The target was the UPF0235 protein RSP_0800.

Target sequence: MDEGPALADLARPGVPFAVRVTPRAARAKVELQEGVVRVHVTCVPEDGKANRAVTEALAKALGVAKSRLTLVRGATSRDKTFRLD

Starting antibody Fv, numbered sequentially along each chain: VH: QVQLVQSGAEVKKPGSSVKVSCKASGGSIILLIVNWVRQAPGQGLEWMGGIYPGAGYTNYAQKFQGRVTITADKSTSTAYMELSSLRSEDTAVYYCARMRVIIDRRSYFLDVWGQGTTVTVSS VL: QSVLTQPPSASGTPGQRVTISCSGSSSNIGGSYVNWYQQLPGTAPKLLIYDNDDRPSGVPDRFSGSKSGTSASLAISGLQSEDEADYYCAAYDTSLSEYVFGGGIKLTVL

Here is the predicted structure of the unmutated complex.
């Protein structure tokens, strides 16, 4: 895995980053757009399940264990904040 | 709808420096990854480097390391590329472009381009 | 020399299909996604294809991309005179930590 500019920013421990969730997407995808990590998940927007799917997608995209990601804000919102510990 | 508007054409003497600007509208420069690509007359595209101002991250192509400096100014929403110790072979059109990143694919592409800035280096 | 290799030119007639090739290595095309740029004379490049085969909004579906191993192809079906342009492949190279372009290919429409 190489490090690009967006990955280096997201890999900095303790720095919260903004996430926007798109549920019911045709395919899963994680992208950086205009300072926001956009997470597309195929599942329906149900509490718990959606947050777990988003955390799994972020962990995979960043190449880190899920336990290093903390959902800091937005548990019931499409606009979330995560922190890498 | 991000748009990138570049500064006007420049004529420079060998040994001098040039600083090209790239102003972002429809978005803040601090939220963009801005790259610089040049094209000498009749030649192909050549990546020079890029900046993600929000992260303080810069990356330069090895060919230009030591001569190129890429910066950004949040207050004016403008990125800059400065090339020093100019030679005649630096005559080119210089483009800025926004890079998009698809993180889970490690994918990078330039989806918005400035109009280009012609820099002519001649005695 | 460009890191990615493209033939210098190609040609076709209106209505035909043309395929434009791009050759790289495991450190670029083989390990990452290929993008294609179209450049009309005197203009800035324009993103044509990203992520091997995705089209941005506004790009006609007669443009298609594909990748196999360390090589990529751009296909243009239903060739039109306005398709006469230079075409560049591009990818990120992990060995260089640089974005790299092919040398470009001039497509002539007869």
């Amino acid at each position: 895995m190489d490090e690009g500019p967006a990955l280096a920013d997201l890999a900095r421990p303790g720095v919260p980053f903004a996430v926007r969730v798109t549920p019911r997407a045709a395919r899963a995808k994680v992208e950086l757009q205009e300072g926001v990590v956009r997470v597309h998940v195929t599942c329906v927007p149900e509490d718990g399940k959606a947050n777990r799917a988003v955390t799994e997608a972020l962990a995979k995209a960043l190449g880190v264990a899920k336990s290093r990601l903390t959902l800091v804000r937005g548990a019931t919102s499409r606009d979330k904040t995560f922190r890498l510990d | 709808q991000v748009q990138l508007v570049q500064s006007g054409a420049e004529v420079k003497k060998p040994g001098s420096s040039v600083k090209v600007s790239c102003k972002a509208s429809g978005g803040s420069i601090i939220l963009l990854i801005v790259n610089w690509v040049r094209q000498a007359p009749g030649q192909g595209l050549e990546w020079m480097g890029g900046i993600y101002p929000g992260a303080g991250y810069t990356n330069y192509a090895q060919k230009f390391q030591g001569r190129v400096t890429i910066t950004a100014d949040k207050s004016t929403s403008t990125a800059y590329m400065e090339l020093s110790s100019l030679r005649s072979e630096d005559t080119a059109v210089y483009y800025c472009a926004r890079m998009r990143v698809i993180i889970d694919r490690r994918s990078y592409f330039l989806d918005v381009w400035g109009q280009g800035t012609t820099v002519t280096v001649s005695s | 020399q460009s890191v990615l290799t493209q033939p210098p030119s190609a040609s076709g007639t209106p209505g035909q299909r043309v395929t434009i090739s791009c050759s790289g290595s495991s450190s670029n095309i083989g390990g990452s996604y290929v993008n294609w740029y179209q450049q009309l004379p005197g203009t800035a490049p324009k993103l044509l294809i990203y992520d091997n085969d995705d089209r941005p909004s506004g790009v006609p579906d007669r443009f298609s991309g594909s990748k196999s191993g360390t090589s990529a192809s751009l296909a243009i079906s239903g060739l039109q005179s306005e398709d006469e342009a230079d075409y560049y492949c591009a990818a990120y190279d992990t060995s260089l930590s640089e974005y790299v372009f092919g040398g470009g290919i001039k497509l002539t429409v007869l």

Every structure and binding outcome here came from computation, and none was measured in an experiment.

The first variant carried VH G54L, in CDR-H2, where the glycine had only grazed the target's Asp9 and Arg12. The prediction for this edit against the target was favorable, and the variant became the working design. VH Leu54 settled against the target's Gly35, probably filling space that glycine had left empty. Elsewhere, VH Ile103 picked up the target's Leu7, while VH Ile102 let go of its Glu31.

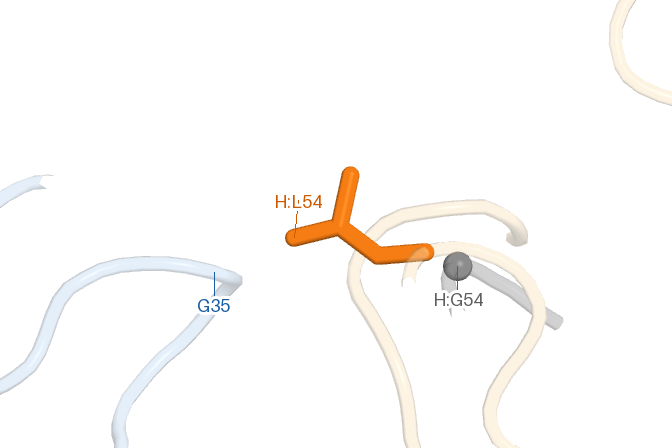
VH G54L beside the target's Gly35, with the old side chain in gray, the new one in orange and target residues in blue. In every panel, a dashed line is a polar contact in that particular model; the discussion ignores those that don't recur across predictions.

Next came VL S32R in CDR-L1, together with VL Y92R and S97N in CDR-L3. VL Ser32 had no lasting partner, VL Tyr92 brushed the target's Asp2 and Gly4, and VL Ser97 brushed that same aspartate. Relative to the working design, the trio made a better predicted binder and was carried forward. VL Arg32 formed a salt bridge with the target's Glu3, and VL Arg92 leaned on that glutamate while hydrogen bonding to the backbone of the target's Asp2. VL Asn97 made only glancing contact. Positive charge plausibly suited this acidic end of the target, though no single edit could take the credit.

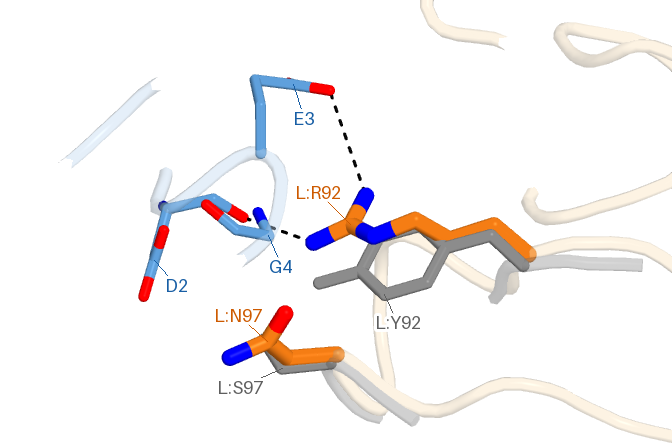
VL Y92R and S97N near the target's Asp2, Glu3 and Gly4.

VL N97S put serine back where the asparagine had skimmed the target's Asp2 and Gly4. Following this edit, the modelled complex showed improved binding, so the serine stayed, alongside both new arginines. It touched the target's Asp2 only lightly. VH Tyr52 gained contact with the target's Asp9, while VH Ile103 slipped off the target's Leu7 and VL Arg92 off its Glu3. These shifts offered no clear explanation for the gain.

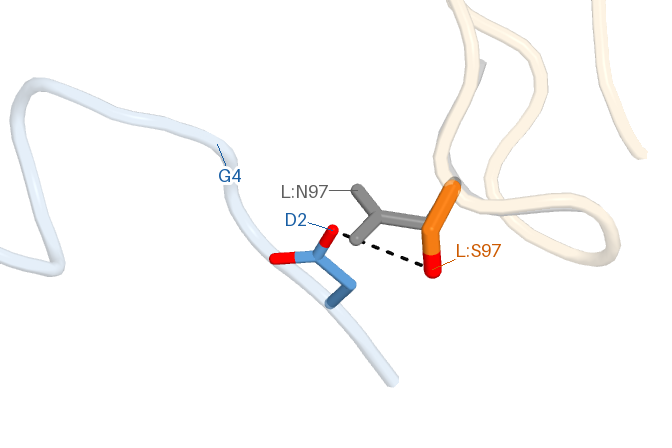
VL N97S with the target's Asp2 and Gly4.

In CDR-H1, VH I33H replaced an isoleucine that rested on the target's Pro5. The call here was that predicted binding was sharply down, and isoleucine was retained. Histidine still reached the proline, so a lost contact could not account for the drop. A flat, polar ring may simply have been a poorer partner for proline than a branched hydrocarbon.

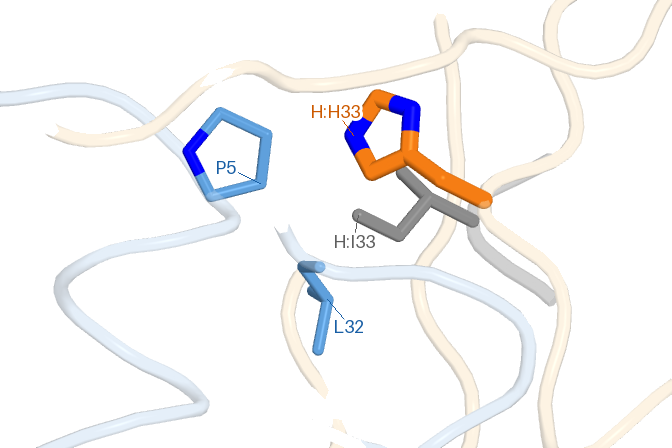
VH I33H with the target's Pro5 and Leu32.

VH I103P changed a CDR-H3 residue that nestled among the target's Leu10, Val30, Glu31, Leu32, Val37 and Ala61, and shared a backbone hydrogen bond with that Val30. The effect on computed binding was strongly negative, and the edit was dropped. The variant could not be placed reliably on the target. Proline lacks a backbone NH and restricts the shape of a loop, so it likely disrupted both the pairing with the target's strand and the hydrophobic fit.

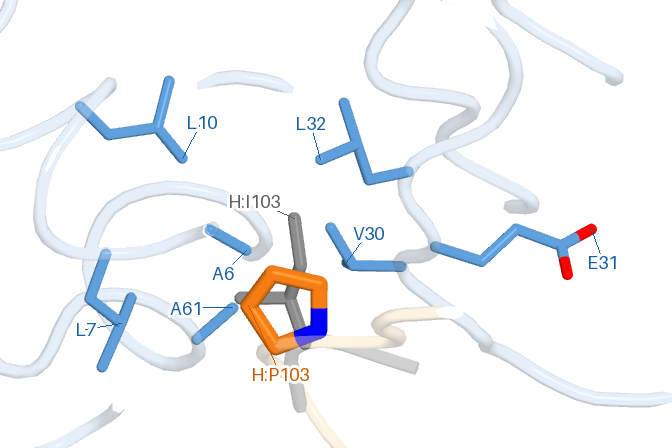
VH I103P laid onto the earlier design's pose, among target residues including Leu10, Val30, Leu32 and Ala61.

Another variant combined VH A55T, D104E and R106G. In CDR-H2, VH Ala55 lay against the target's Asp9 and hydrogen bonded through its backbone to the target's Arg12. In CDR-H3, VH Asp104 contacted the target's Lys29, Val30 and Ala61, with hydrogen bonds to the valine's backbone, while VH Arg106 touched the target's Leu7 and bonded to its Ala61 backbone. The prediction for this set was highly unfavorable, and none of it was kept. No dependable pose emerged. Disturbed hydrogen bonding along CDR-H3 was a plausible cause, but the edits could not be judged separately.

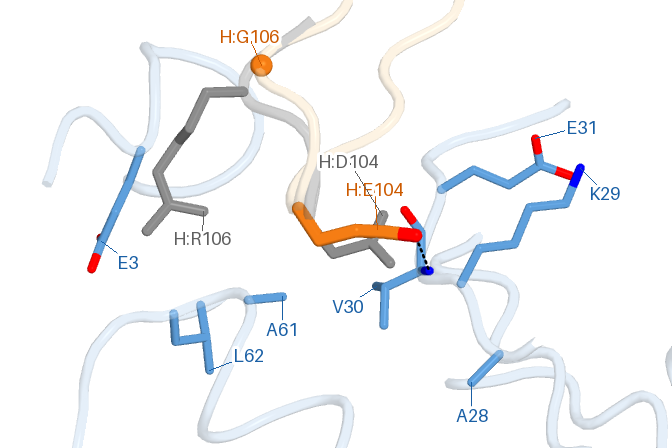
VH D104E and R106G with target residues including Lys29, Val30 and Ala61.

VH Y108L exchanged a CDR-H3 tyrosine that sat against the target's Gly4 and Pro5. Compared with the working design, it made a poorer predicted binder and was set aside. Leucine hardly reached either residue, and VH Tyr52 lost the target's Asp9. A broad aromatic ring probably covered this patch better than leucine could.

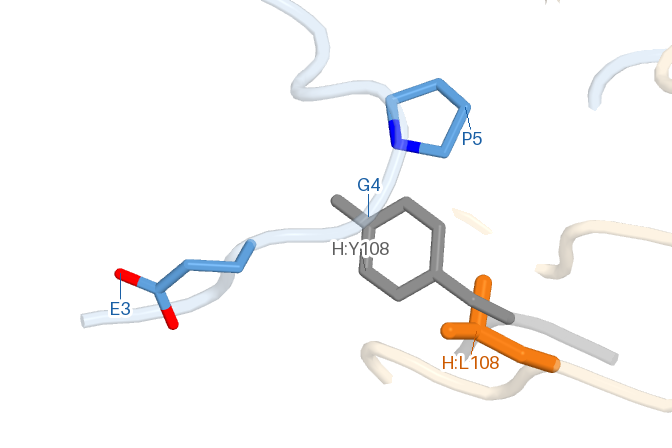
VH Y108L beside the target's Glu3, Gly4 and Pro5.

VH Y57F, I102H and R106H were tried together. VH Tyr57, in CDR-H2, touched the target's Pro5 and Ala8. VH Ile102 rested on the target's Lys29, and VH Arg106 engaged its Leu7 and Ala61. After these edits, the modelled complex showed badly impaired binding, and the working design stood. VH Phe57 held only the proline, and VH His102 shifted to the target's Glu31, forming a hydrogen bond. VH His106 kept the leucine but lost the bond to the target's Ala61, which VH Asp104 also left. A new hydrogen bond joined VH Arg100 to the target's Gln33. The added polar contacts apparently did not repay the losses, although the blame could not be pinned on one edit.

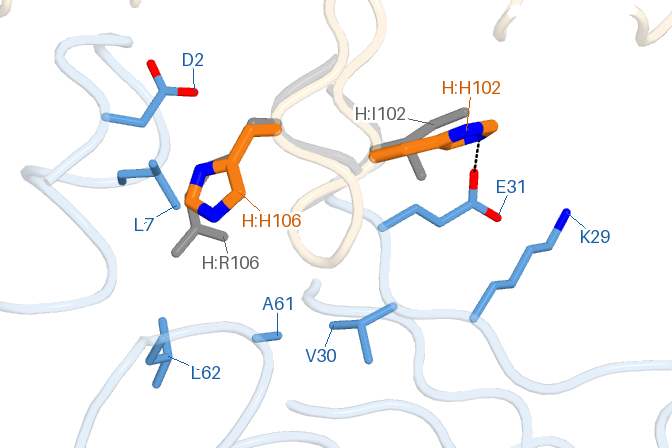
VH R106H and I102H with target residues including Leu7, Lys29, Glu31 and Ala61.

The next variant joined VH L31G and A55S with VL R92Y. VH Leu31, in CDR-H1, leaned on the target's Glu34, VH Ala55 met its Asp9 and Arg12, and VL Arg92 by now formed a salt bridge with its Asp2. Predicted binding came out roughly flat, and the edits were not adopted. VH Gly31 made a backbone hydrogen bond with the target's Gly35, VH Ser55 stayed on its Asp9, and VL Tyr92 bonded to its Glu3 backbone. VH Tyr52 traded the target's Asp9 for Ala6, while VH Ile103 and Arg106 reached the target's Leu7 and Glu3, respectively. Gains and losses may have cancelled.

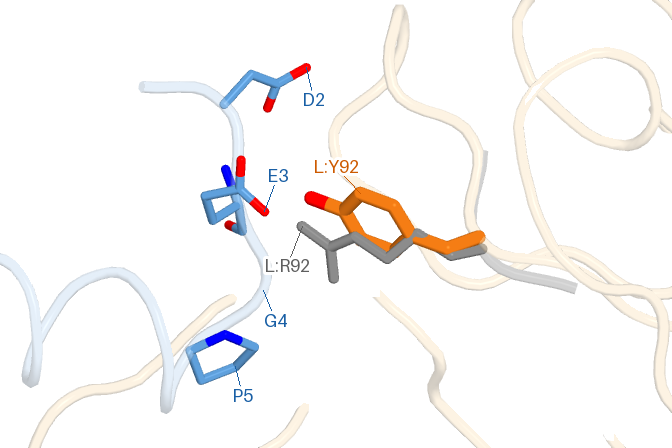
VL R92Y near the target's Asp2, Glu3, Gly4 and Pro5.

VH D104E was then tried alone, lengthening the aspartate that lay against the target's Lys29, Val30 and Ala61. Its effect on computed binding was negative, so aspartate remained. Glutamate kept those neighbors and still bonded to the valine's backbone, but the backbone-to-backbone hydrogen bond was gone. With charge unchanged, the extra length probably nudged the loop out of alignment. The loss was smaller than when VH A55T and R106G came along, suggesting that one or both had added to the damage.

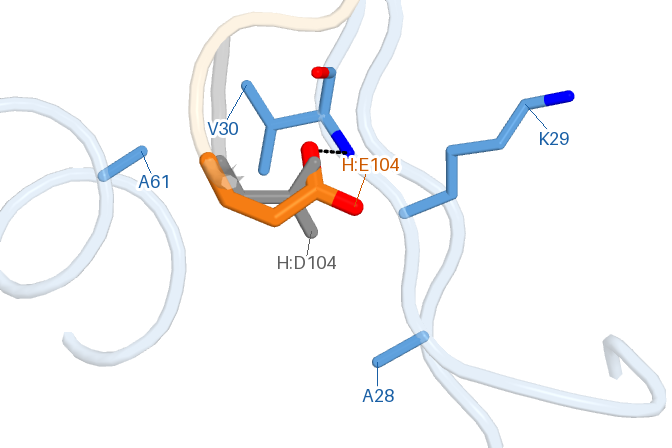
VH D104E with the target's Ala28, Lys29, Val30 and Ala61.

VH R105K altered a CDR-H3 arginine that sat near another positive charge, the target's Arg27. The prediction was essentially no effect, and arginine stayed. Lysine found no consistent partner. Neither side chain made a clearly helpful contact, and any repulsion relieved was presumably small.

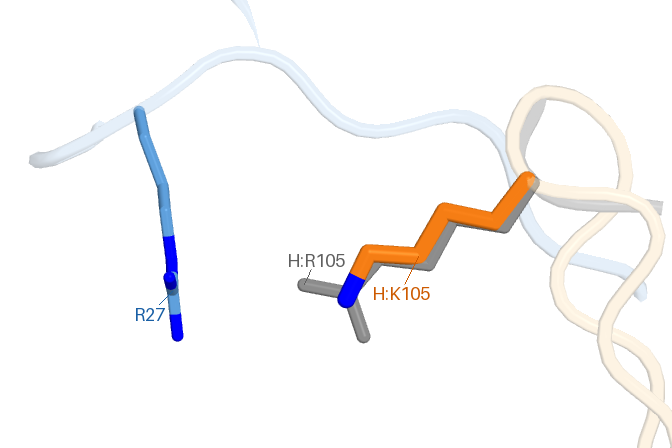
VH R105K and the target's Arg27.

VH D104G removed the aspartate side chain from its place by the target's Lys29, Val30 and Ala61. Relative to the working design, this made a far poorer predicted binder, and it was discarded. No trustworthy pose was available to inspect. Glycine may have both sacrificed side-chain contacts and loosened the loop. Together with the glutamate result, this suggested a need for aspartate's particular size and geometry.

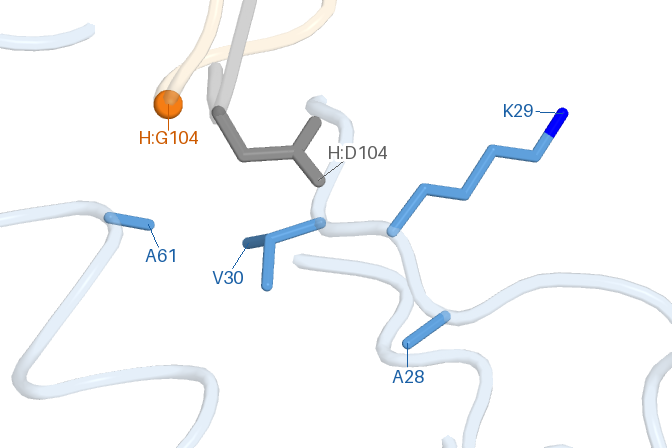
VH D104G with the target's Ala28, Lys29, Val30 and Ala61.

VH Y108F took the hydroxyl off the tyrosine lying on the target's Gly4 and Pro5. Following the edit, the modelled complex showed about the same binding, and tyrosine was kept. Phenylalanine still lay against the target's Gly4, though no longer against its Pro5. Set beside the leucine variant, this implied that the ring mattered more than the hydroxyl.

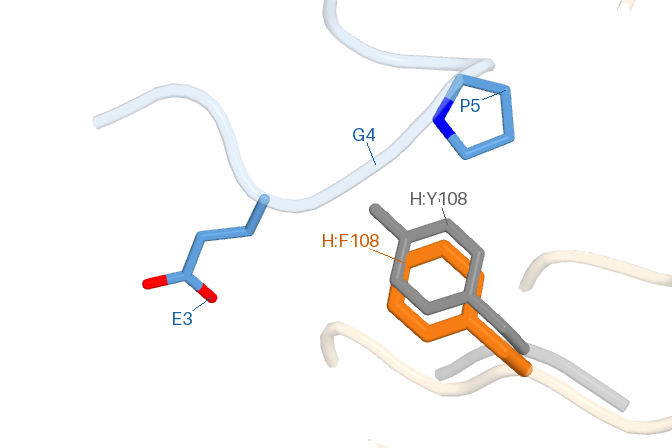
VH Y108F beside the target's Glu3, Gly4 and Pro5.

VL R92M put an uncharged side chain in place of the arginine paired with the target's Asp2. The call was that predicted binding was about level, leaving the working design as it was. Methionine made no persistent contact, so the salt bridge seemed dispensable, perhaps because it lay exposed to water. That agreed with the earlier variant that included VL R92Y.

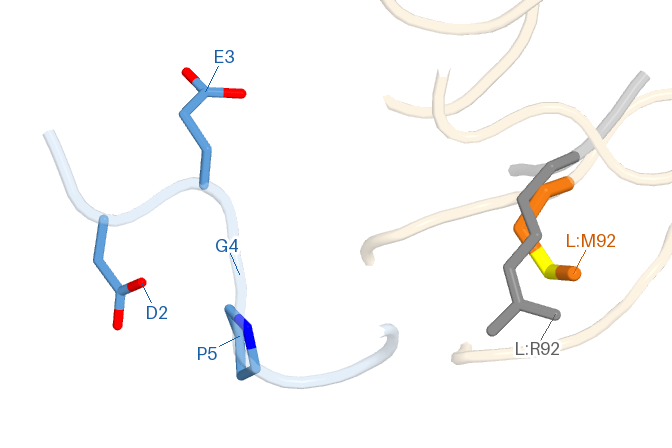
VL R92M near the target's Asp2, Glu3, Gly4 and Pro5.

VH Y52W enlarged a CDR-H2 ring that fitted against the target's Pro5, Asp9 and Leu32. The expected effect on binding was negative, and tyrosine stayed. Tryptophan kept those partners and added the target's Leu10. VH Ile103 gained the target's Leu7 but lost its Val37 and Ala61, and VH Asp104 lost that alanine too. The bulkier ring may have won its extra contact by unseating CDR-H3.

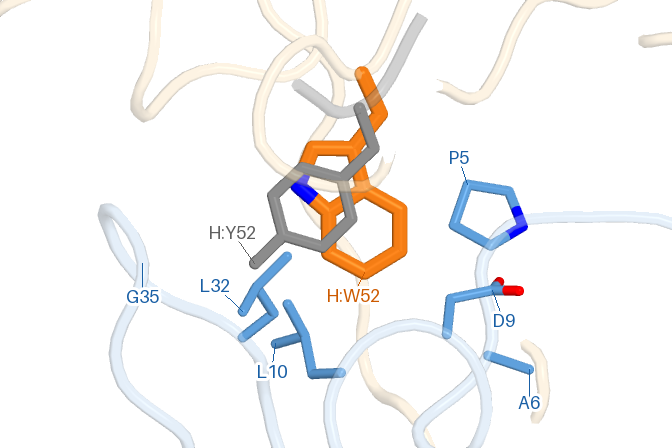
VH Y52W among target residues including Pro5, Asp9, Leu10 and Leu32.

The best design overall carried VH G54L with VL S32R and Y92R. Its predicted binding ranked far above that of the start, and its interface was modelled with moderate confidence.

Final sequence: VH: QVQLVQSGAEVKKPGSSVKVSCKASGGSIILLIVNWVRQAPGQGLEWMGGIYPLAGYTNYAQKFQGRVTITADKSTSTAYMELSSLRSEDTAVYYCARMRVIIDRRSYFLDVWGQGTTVTVSS VL: QSVLTQPPSASGTPGQRVTISCSGSSSNIGGRYVNWYQQLPGTAPKLLIYDNDDRPSGVPDRFSGSKSGTSASLAISGLQSEDEADYYCAARDTSLSEYVFGGGIKLTVL

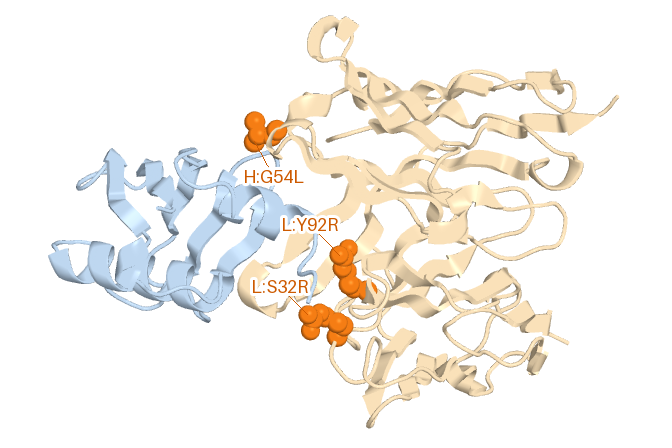
The whole final complex, with the target in pale blue, the binder in pale orange and side chains that differ from the start as orange spheres.

For this target, the predictions favored a CDR-H3 that paired with the backbone of the target's Val30 and Leu32, using VH Val101, a hydrophobic isoleucine at VH 103 and a short aspartate at VH 104. Around the target's Gly4 and Pro5, they preferred isoleucine at VH 33, tyrosine at VH 52 and an aromatic ring at VH 108, while leucine beat glycine at VH 54. Arginines at VL 32 and 92 helped as a pair near the target's acidic N-terminus, although VL 92 also accepted methionine and VL 32 was never tested alone. VH 105 tolerated lysine. The choices to avoid were proline at VH 103, glycine or glutamate at VH 104, histidine at VH 33, leucine at VH 108 and tryptophan at VH 52.